Side-chain swaps in a nanobody against a RelE/StbE toxin

The target was an addiction module toxin of the RelE/StbE family, from the Patescibacteria group.

Target sequence: MQNKYFVYIPKKPRKSVIKIPQPWQKRILDVLTALETNPFLGEKMHADMADRRKIVIWPYRIIYRIKEKEGIIEVLEIDHRQNMPYK

Starting nanobody, numbered sequentially along the chain: QVQLVESGGGLVQAGDSLRLSCAASGRTSSNYAMAWFRQAPGKEREFVAAISWSSGSTYYADSVRGRFTISKDNAKNTVNLRMNSLKSEDTAIYYCAAIEVVFGPIIRRAEEYDYWGQGTQVTVSS

Computed backbone of the complex, before any changes:
């Protein structure tokens, strides 16, 4: 029985996180590690993003989804909160 | 951008030892890893060994466990592969690779690595 998920960070959010200064970069990476055993840590998103979850590490946000059948957490976005599409 | 330069390849006889080095330059992140992959003629590229920079954890292909040792030098931003008891089946081009953020078992997967060196030939004559 699997009690640990594999966190997968595609190349785009991977490049985003390496540009983030300390100490936020470390805090973000620590939270991603925690998702391996606590996949539901993030808050469910609403509307057309209901299959996704978010974690805020101000001023940054992580958006991810859980592929339960595969045991995978796919990180979709790591970005500064003020880089929202309408800002 | 990370640049990788391998050195130390060559022609040796079975049973000999050889040391490969890979120097990395450019930006690195806190969850950085470096690895060696190899490719023999007509075969697919295969994982050899990797080291996580943050944890120091090492990973080896079964075919090299006990014979090869990967290590890092933080001051020089280099990784080394000490290859002992070399066999003819170790003949290949050895590639250094780097991934700036890595979690879990993807450290063994070549397609996940962002940066690659040019390769260095290792030839083991029997």
């Amino acid at each position: 029985m699997q009690n640990k998920y594999f966190v997968y960070i595609p190349k785009k959010p991977r490049k985003s996180v390496i540009k983030i200064p300390q100490p936020w970069q470390k805090r973000i990476l620590d939270v991603l590690t925690a998702l391996e055993t606590n996949p539901f840590l993030g808050e469910k998103m609403h509307a057309d993003m209901a299959d996704r979850r978010k974690i805020v590490i101000w001023p940054y946000r992580i958006i991810y989804r859980i592929k339960e059948k595969e045991g995978i957490i796919e990180v979709l976005e790591i970005d500064h909160r003020q880089n929202m599409p309408y800002k | 951008q990370v640049q990788l330069v391998e050195s130390g390849g060559g022609l040796v006889q079975a049973g000999d030892s050889l040391r490969l080095s890979c120097a990395a330059s450019g930006r690195t992140s806190s969850n950085y890893a470096m690895a060696w992959f190899r490719q023999a003629p007509g075969k697919e590229r295969e994982f050899v060994a990797a080291i996580s920079w943050s944890s120091g954890s090492t990973y080896y292909a079964d075919s090299v466990r006990g014979r090869f040792t990967i290590s890092k030098d933080n001051a020089k931003n280099t990784v080394n592969l000490r290859m002992n008891s070399l066999k003819s089946e170790d003949t290949a081009i050895y590639y250094c690779a780097a991934i700036e953020v890595v979690f879990g078992p993807i450290i063994r997967r070549a397609e996940e690595y962002d940066y690659w060196g040019q390769g260095t030939q290792v030839t083991v004559s029997s």

All structures and effects described here were computed predictions, and none was confirmed by experiment.

The first round tried p.Phe103Tyr in the nanobody's CDR3 loop, and it ranked lower than the starting design, which remained the incumbent. The swap added a hydroxyl to an aromatic ring. Neither design could be placed reliably on the target, so contacts offered no explanation.

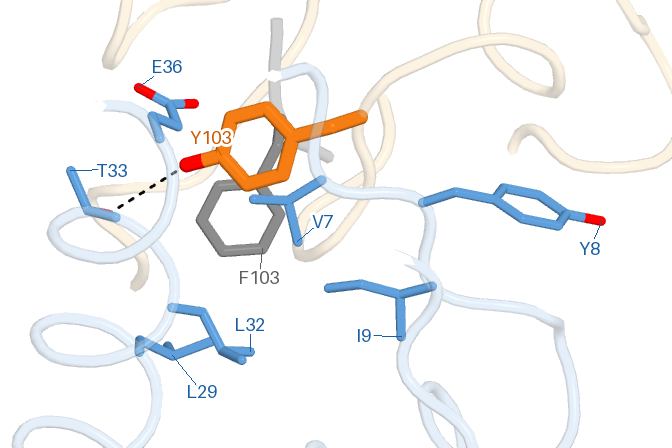
The swap p.Phe103Tyr, with the old side chain in gray, the new one in orange, and target residues including Val7, Ile9 and Leu32 in blue. Here and below, any dashes link polar atoms that lie close in one sampled model; the text goes by what most predictions agree on, which may be fewer bonds.

At the same position, p.Phe103Ser came out behind in the prediction. Exchanging the ring for a small polar side chain left the binding mode just as uncertain.

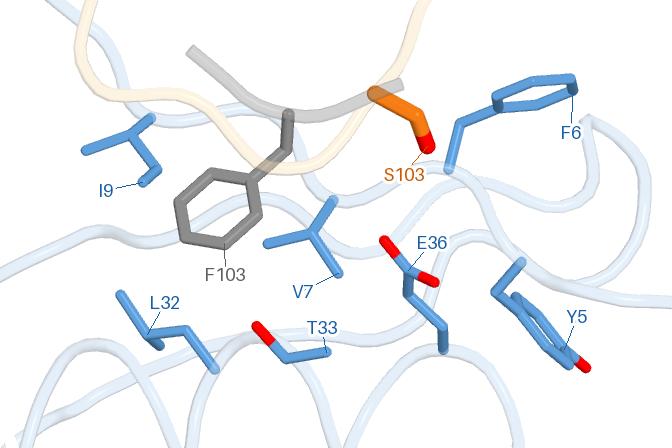
The swap p.Phe103Ser, with target residues including Val7, Ile9 and Glu36.

Further along CDR3, p.Glu112Pro had a negative predicted effect. It removed a charge and restricted the backbone, but without a dependable complex neither change could be singled out.

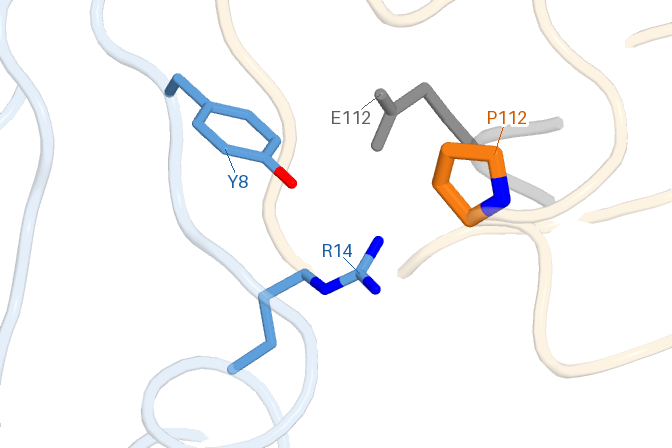
The swap p.Glu112Pro, with target Tyr8 and Arg14.

In CDR1, p.Ser30Ala was predicted to be harmless, ranking about level with the incumbent. Removing the hydroxyl did not settle where the nanobody sat, and the serine was kept.

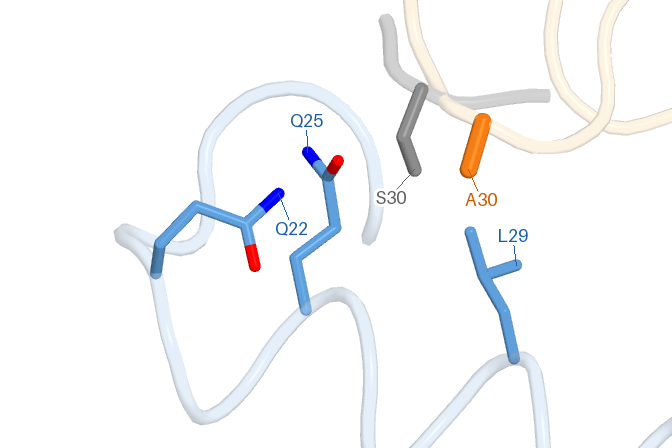
The swap p.Ser30Ala, with target Gln22, Gln25 and Leu29.

Round five, p.Gly104Val in CDR3, ranked lower. Valine allows fewer backbone conformations than glycine, which may have hindered the loop, although the complex was too uncertain to show this.

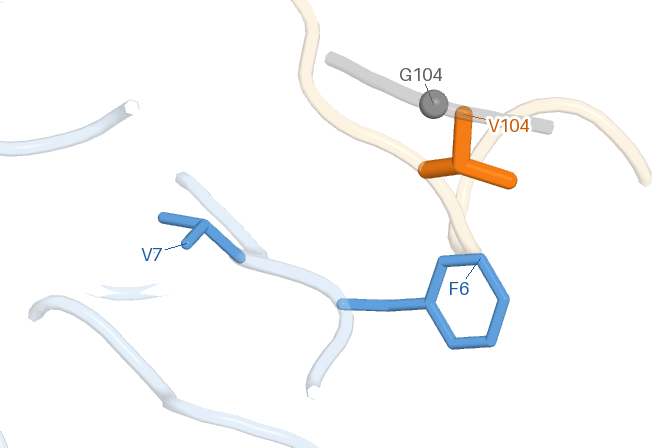
The swap p.Gly104Val, with target Phe6 and Val7.

The swap p.Phe103Ile came out far ahead in the prediction and gave a new incumbent. The nanobody now had a well-defined position, with its Ile103 nestled against target Val7, Ile9, Leu32, Thr33 and Glu36. These residues formed a largely nonpolar patch where a strand and its adjoining loop met a helix. A compact, branched hydrocarbon probably fitted there better than the rings of phenylalanine and tyrosine, while covering more surface than serine could.

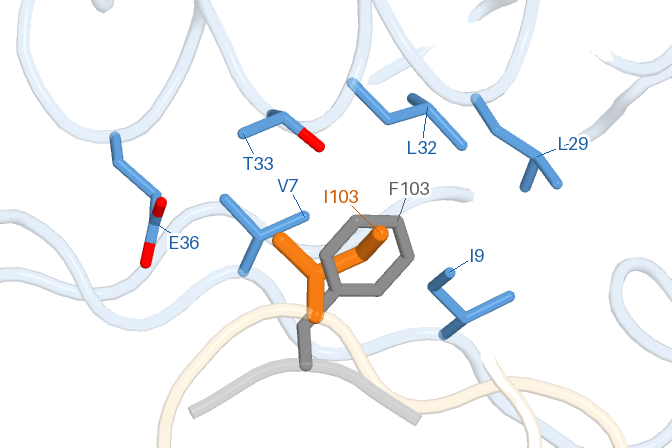
The swap p.Phe103Ile, with target Val7, Ile9, Leu29, Leu32, Thr33 and Glu36.

With Ile103 in place, p.Glu111Asp in CDR3 was predicted to be tolerated, with no clear gain or loss. Both residues made a backbone hydrogen bond to target Lys11, which suggested why shortening the side chain mattered little. Glu111 stayed.

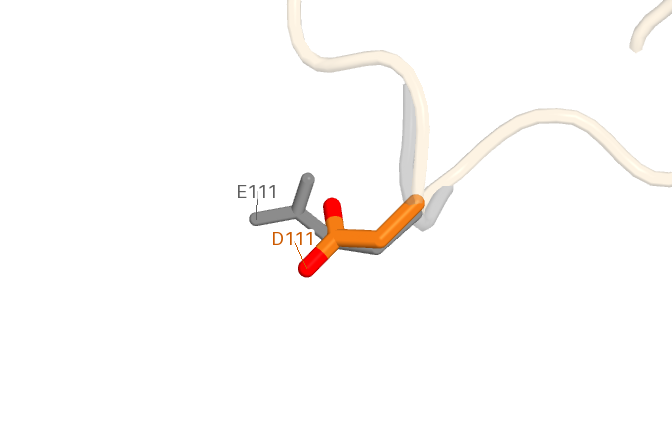
The swap p.Glu111Asp, with no target residue near enough to be drawn.

Round eight tried p.Pro105Val in CDR3, and the predicted effect was strongly negative. Valine lay against target Phe6 as proline had. Elsewhere, binder Val101 gained contact with target Val17 and Ile18, while binder Glu111 lost its backbone hydrogen bond to target Lys11. Changes on both sides of the swap suggested that the proline ring had held the loop in a useful shape.

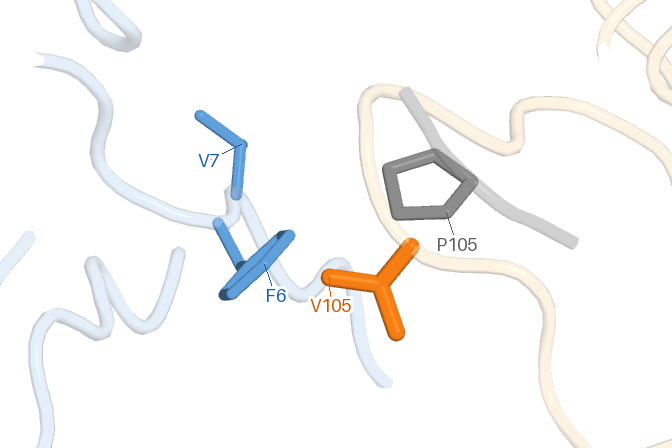
The swap p.Pro105Val, with target Phe6 and Val7.

Next, p.Glu112Met ranked far lower than the incumbent. The glutamate had rested against target Tyr8 and hydrogen-bonded to it, and had made both a salt bridge and a backbone hydrogen bond with target Arg14. With methionine, the nanobody had no reliable placement. The carboxylate was probably what this site needed, consistent with the earlier setback from proline.

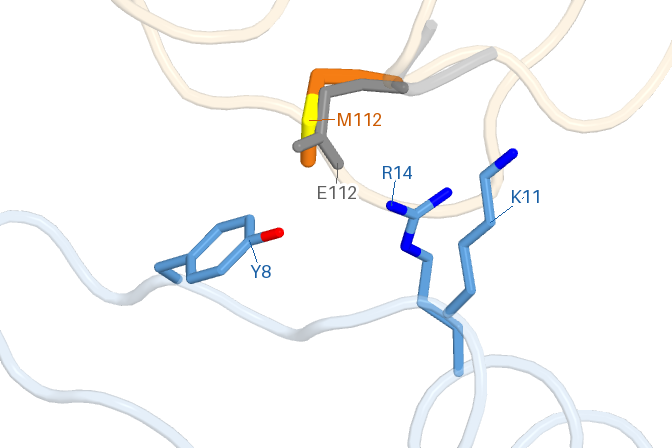
The swap p.Glu112Met, overlaid on the earlier design's pose, with target Tyr8, Lys11 and Arg14.

The swap p.Ile103Trp was predicted to be very damaging. Isoleucine's fit between the target's strand and helix gave way to an uncertain complex. Tryptophan, like the other aromatic residues tried here, was probably too bulky for the patch.

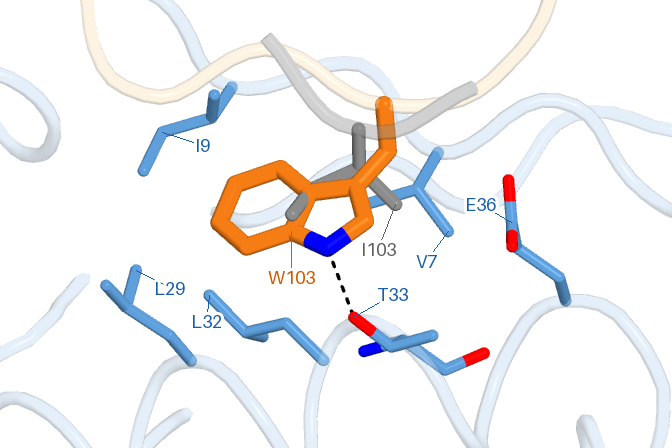
The swap p.Ile103Trp, with target residues including Val7, Ile9 and Leu32.

Nearby in CDR3, p.Val101Trp came out behind in the prediction. Valine had touched target Ile9, and tryptophan also reached Arg14, Val17, Gln25, Ile28, Leu29 and Leu32. Meanwhile, binder Ile103 traded its contact with target Thr33 for one with Leu29. The large ring may have nudged Ile103 out of its preferred seat, a cost that broader contact did not repay.

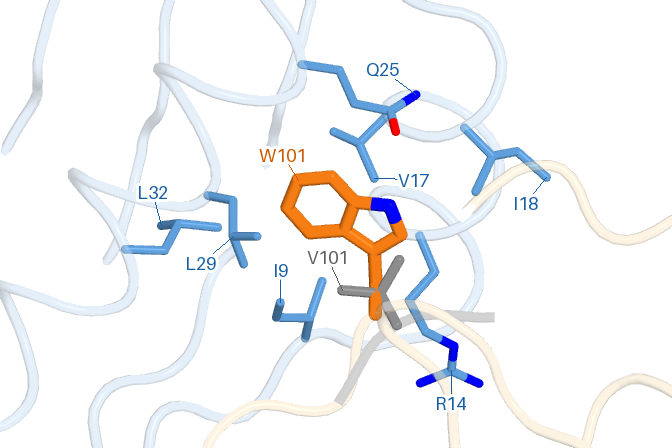
The swap p.Val101Trp, with target residues including Ile9, Arg14, Val17 and Leu29.

In round twelve, p.Asp114Tyr in CDR3 ranked much lower. Aspartate had formed a salt bridge with target Arg14, and the variant with neutral tyrosine could not be positioned with confidence. Together with the result for binder Glu112, this suggested that the arginine was best served by both acidic partners.

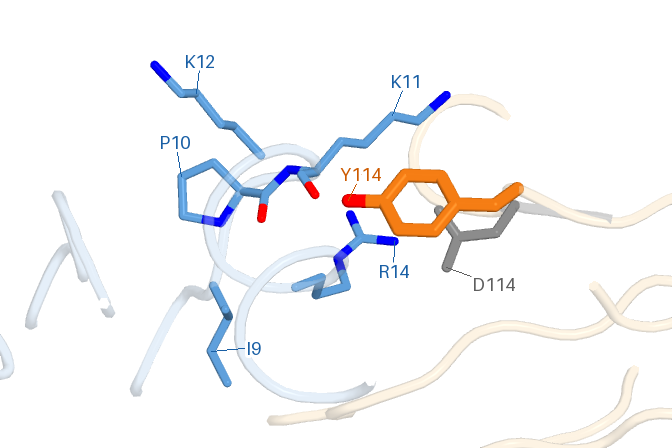
The swap p.Asp114Tyr, overlaid on the earlier design's pose, with target residues including Lys11, Lys12 and Arg14.

Back in CDR1, p.Ser29Met was predicted to be very harmful. Serine had only grazed target Ile18, Gln25 and Leu29, yet methionine left the whole arrangement in doubt. There may have been too little room for a long side chain, even beside nonpolar target residues.

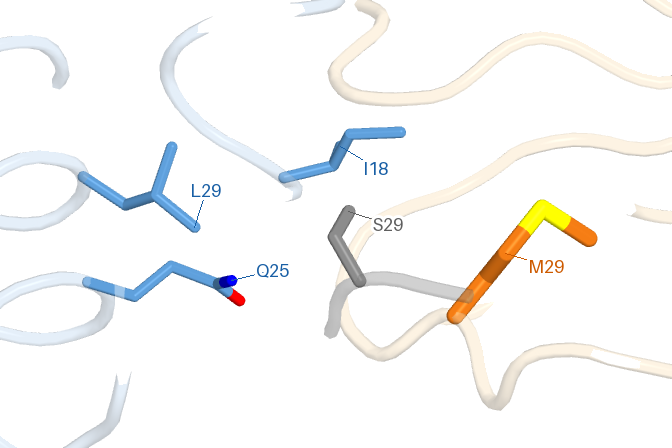
The swap p.Ser29Met, overlaid on the earlier design's pose, with target Ile18, Gln25 and Leu29.

The swap p.Ile103Leu came out far behind in the prediction. Leucine matches isoleucine in size and is similarly hydrophobic, but the packing around target Val7, Ile9 and Leu32 was replaced by an ill-defined complex. Leucine branches one carbon further from the backbone, so the patch appeared to select for shape as well as nonpolar character.

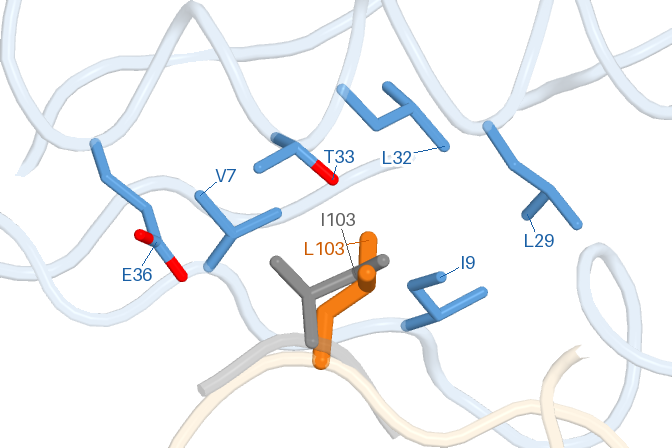
The swap p.Ile103Leu, with target residues including Val7, Ile9, Leu32 and Thr33.

Round fifteen, p.Glu100Leu in CDR3, ranked higher, and Leu100 joined Ile103 in the incumbent. Glutamate had leaned on target Ile18, whereas leucine made no consistent target contact at this stage. The gains lay elsewhere: binder Arg27 in CDR1 met target Ile18, and binder Tyr113 formed a backbone hydrogen bond to target Lys11. Removing a charge from beside a nonpolar residue may have let the loops settle better.

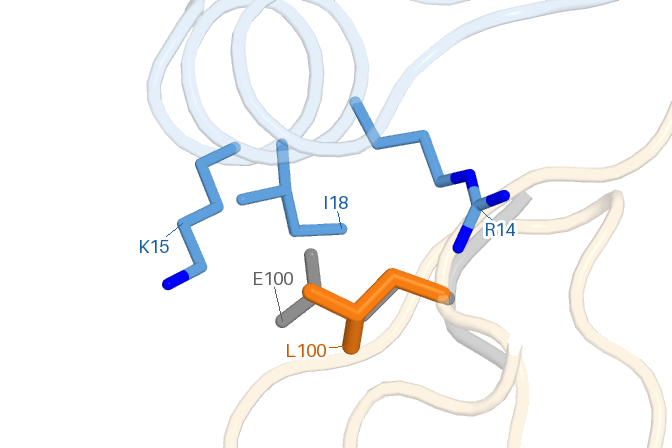
The swap p.Glu100Leu, with target Arg14, Lys15 and Ile18.

On that background, p.Ser29Asn had a negative predicted effect. Asparagine still brushed target Ile18 and Gln25 but no longer Leu29, and the contacts just gained by binder Arg27 and Tyr113 disappeared. Since both a polar and a nonpolar replacement had ranked lower, their greater size was the likelier problem.

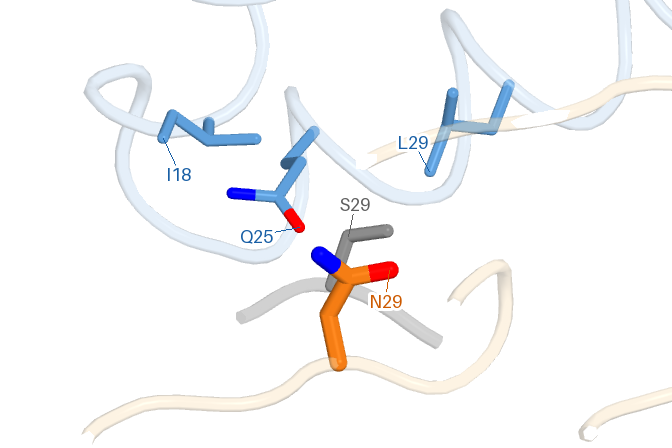
The swap p.Ser29Asn, with target Ile18, Gln25 and Leu29.

In CDR3, p.Tyr113Pro was predicted to be advantageous and was carried forward. The backbone hydrogen bond to target Lys11 survived, so it had not required the aromatic ring, and neighbouring binder Asp114 now also packed against target Arg14. Proline may have stiffened the backbone between Glu112 and Asp114, helping to present both acids to the arginine.

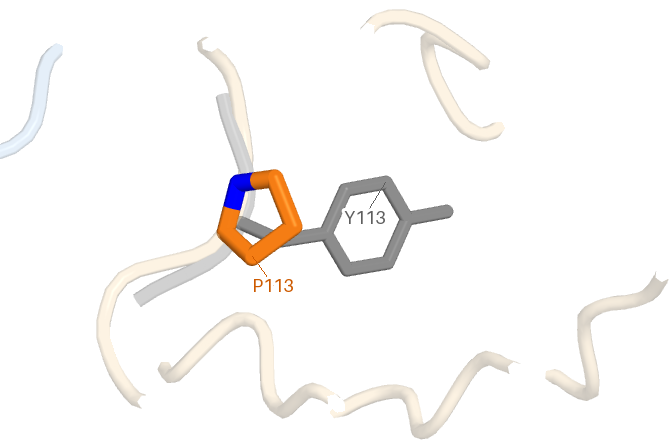
The swap p.Tyr113Pro, with no target residue near enough to be drawn.

The best design overall carried p.Glu100Leu/p.Phe103Ile/p.Tyr113Pro. It ranked far higher than the start, and its interface was predicted with confidence.

Final nanobody: QVQLVESGGGLVQAGDSLRLSCAASGRTSSNYAMAWFRQAPGKEREFVAAISWSSGSTYYADSVRGRFTISKDNAKNTVNLRMNSLKSEDTAIYYCAAILVVIGPIIRRAEEPDYWGQGTQVTVSS

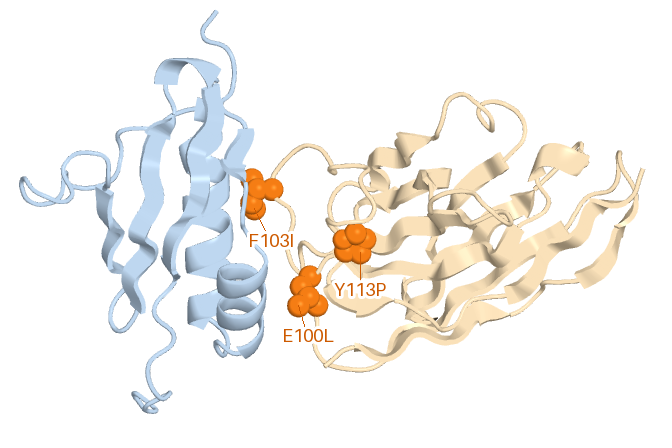
The whole final complex, with the target in pale blue, the binder in pale orange and the side chains that differ from the start as orange spheres.

Taken together, the predictions favored a binder that met this target mainly through CDR3, beginning with a nonpolar stretch. Its clearest requirement was isoleucine at 103, against target Val7, Ile9, Leu32, Thr33 and Glu36. In the final complex, binder Ile99 lay against target Arg14, Leu100 now reached target Lys15 and Ile18, and Val101 touched target Ile9, Arg14 and Val17. Binder Pro105 and Ile107 covered target Phe6, with Ile107 also meeting target Tyr8. From CDR1, Arg27 rested on target Ile18 and hydrogen-bonded to its backbone. Positions 27, 99 and 107 were never varied, so their preferences remained untested.

The predictions also favored an acidic stretch later in CDR3, with Glu112 and Asp114 paired to target Arg14 and a proline between them. Binder positions 111 and 113 held target Lys11 through the backbone, and either acid served at 111. What the predictions disfavored was losing the charge at 112 or 114, keeping glutamate at 100, exchanging Pro105 for valine, enlarging Ser29 or Val101, and placing an aromatic residue, serine or even leucine at 103.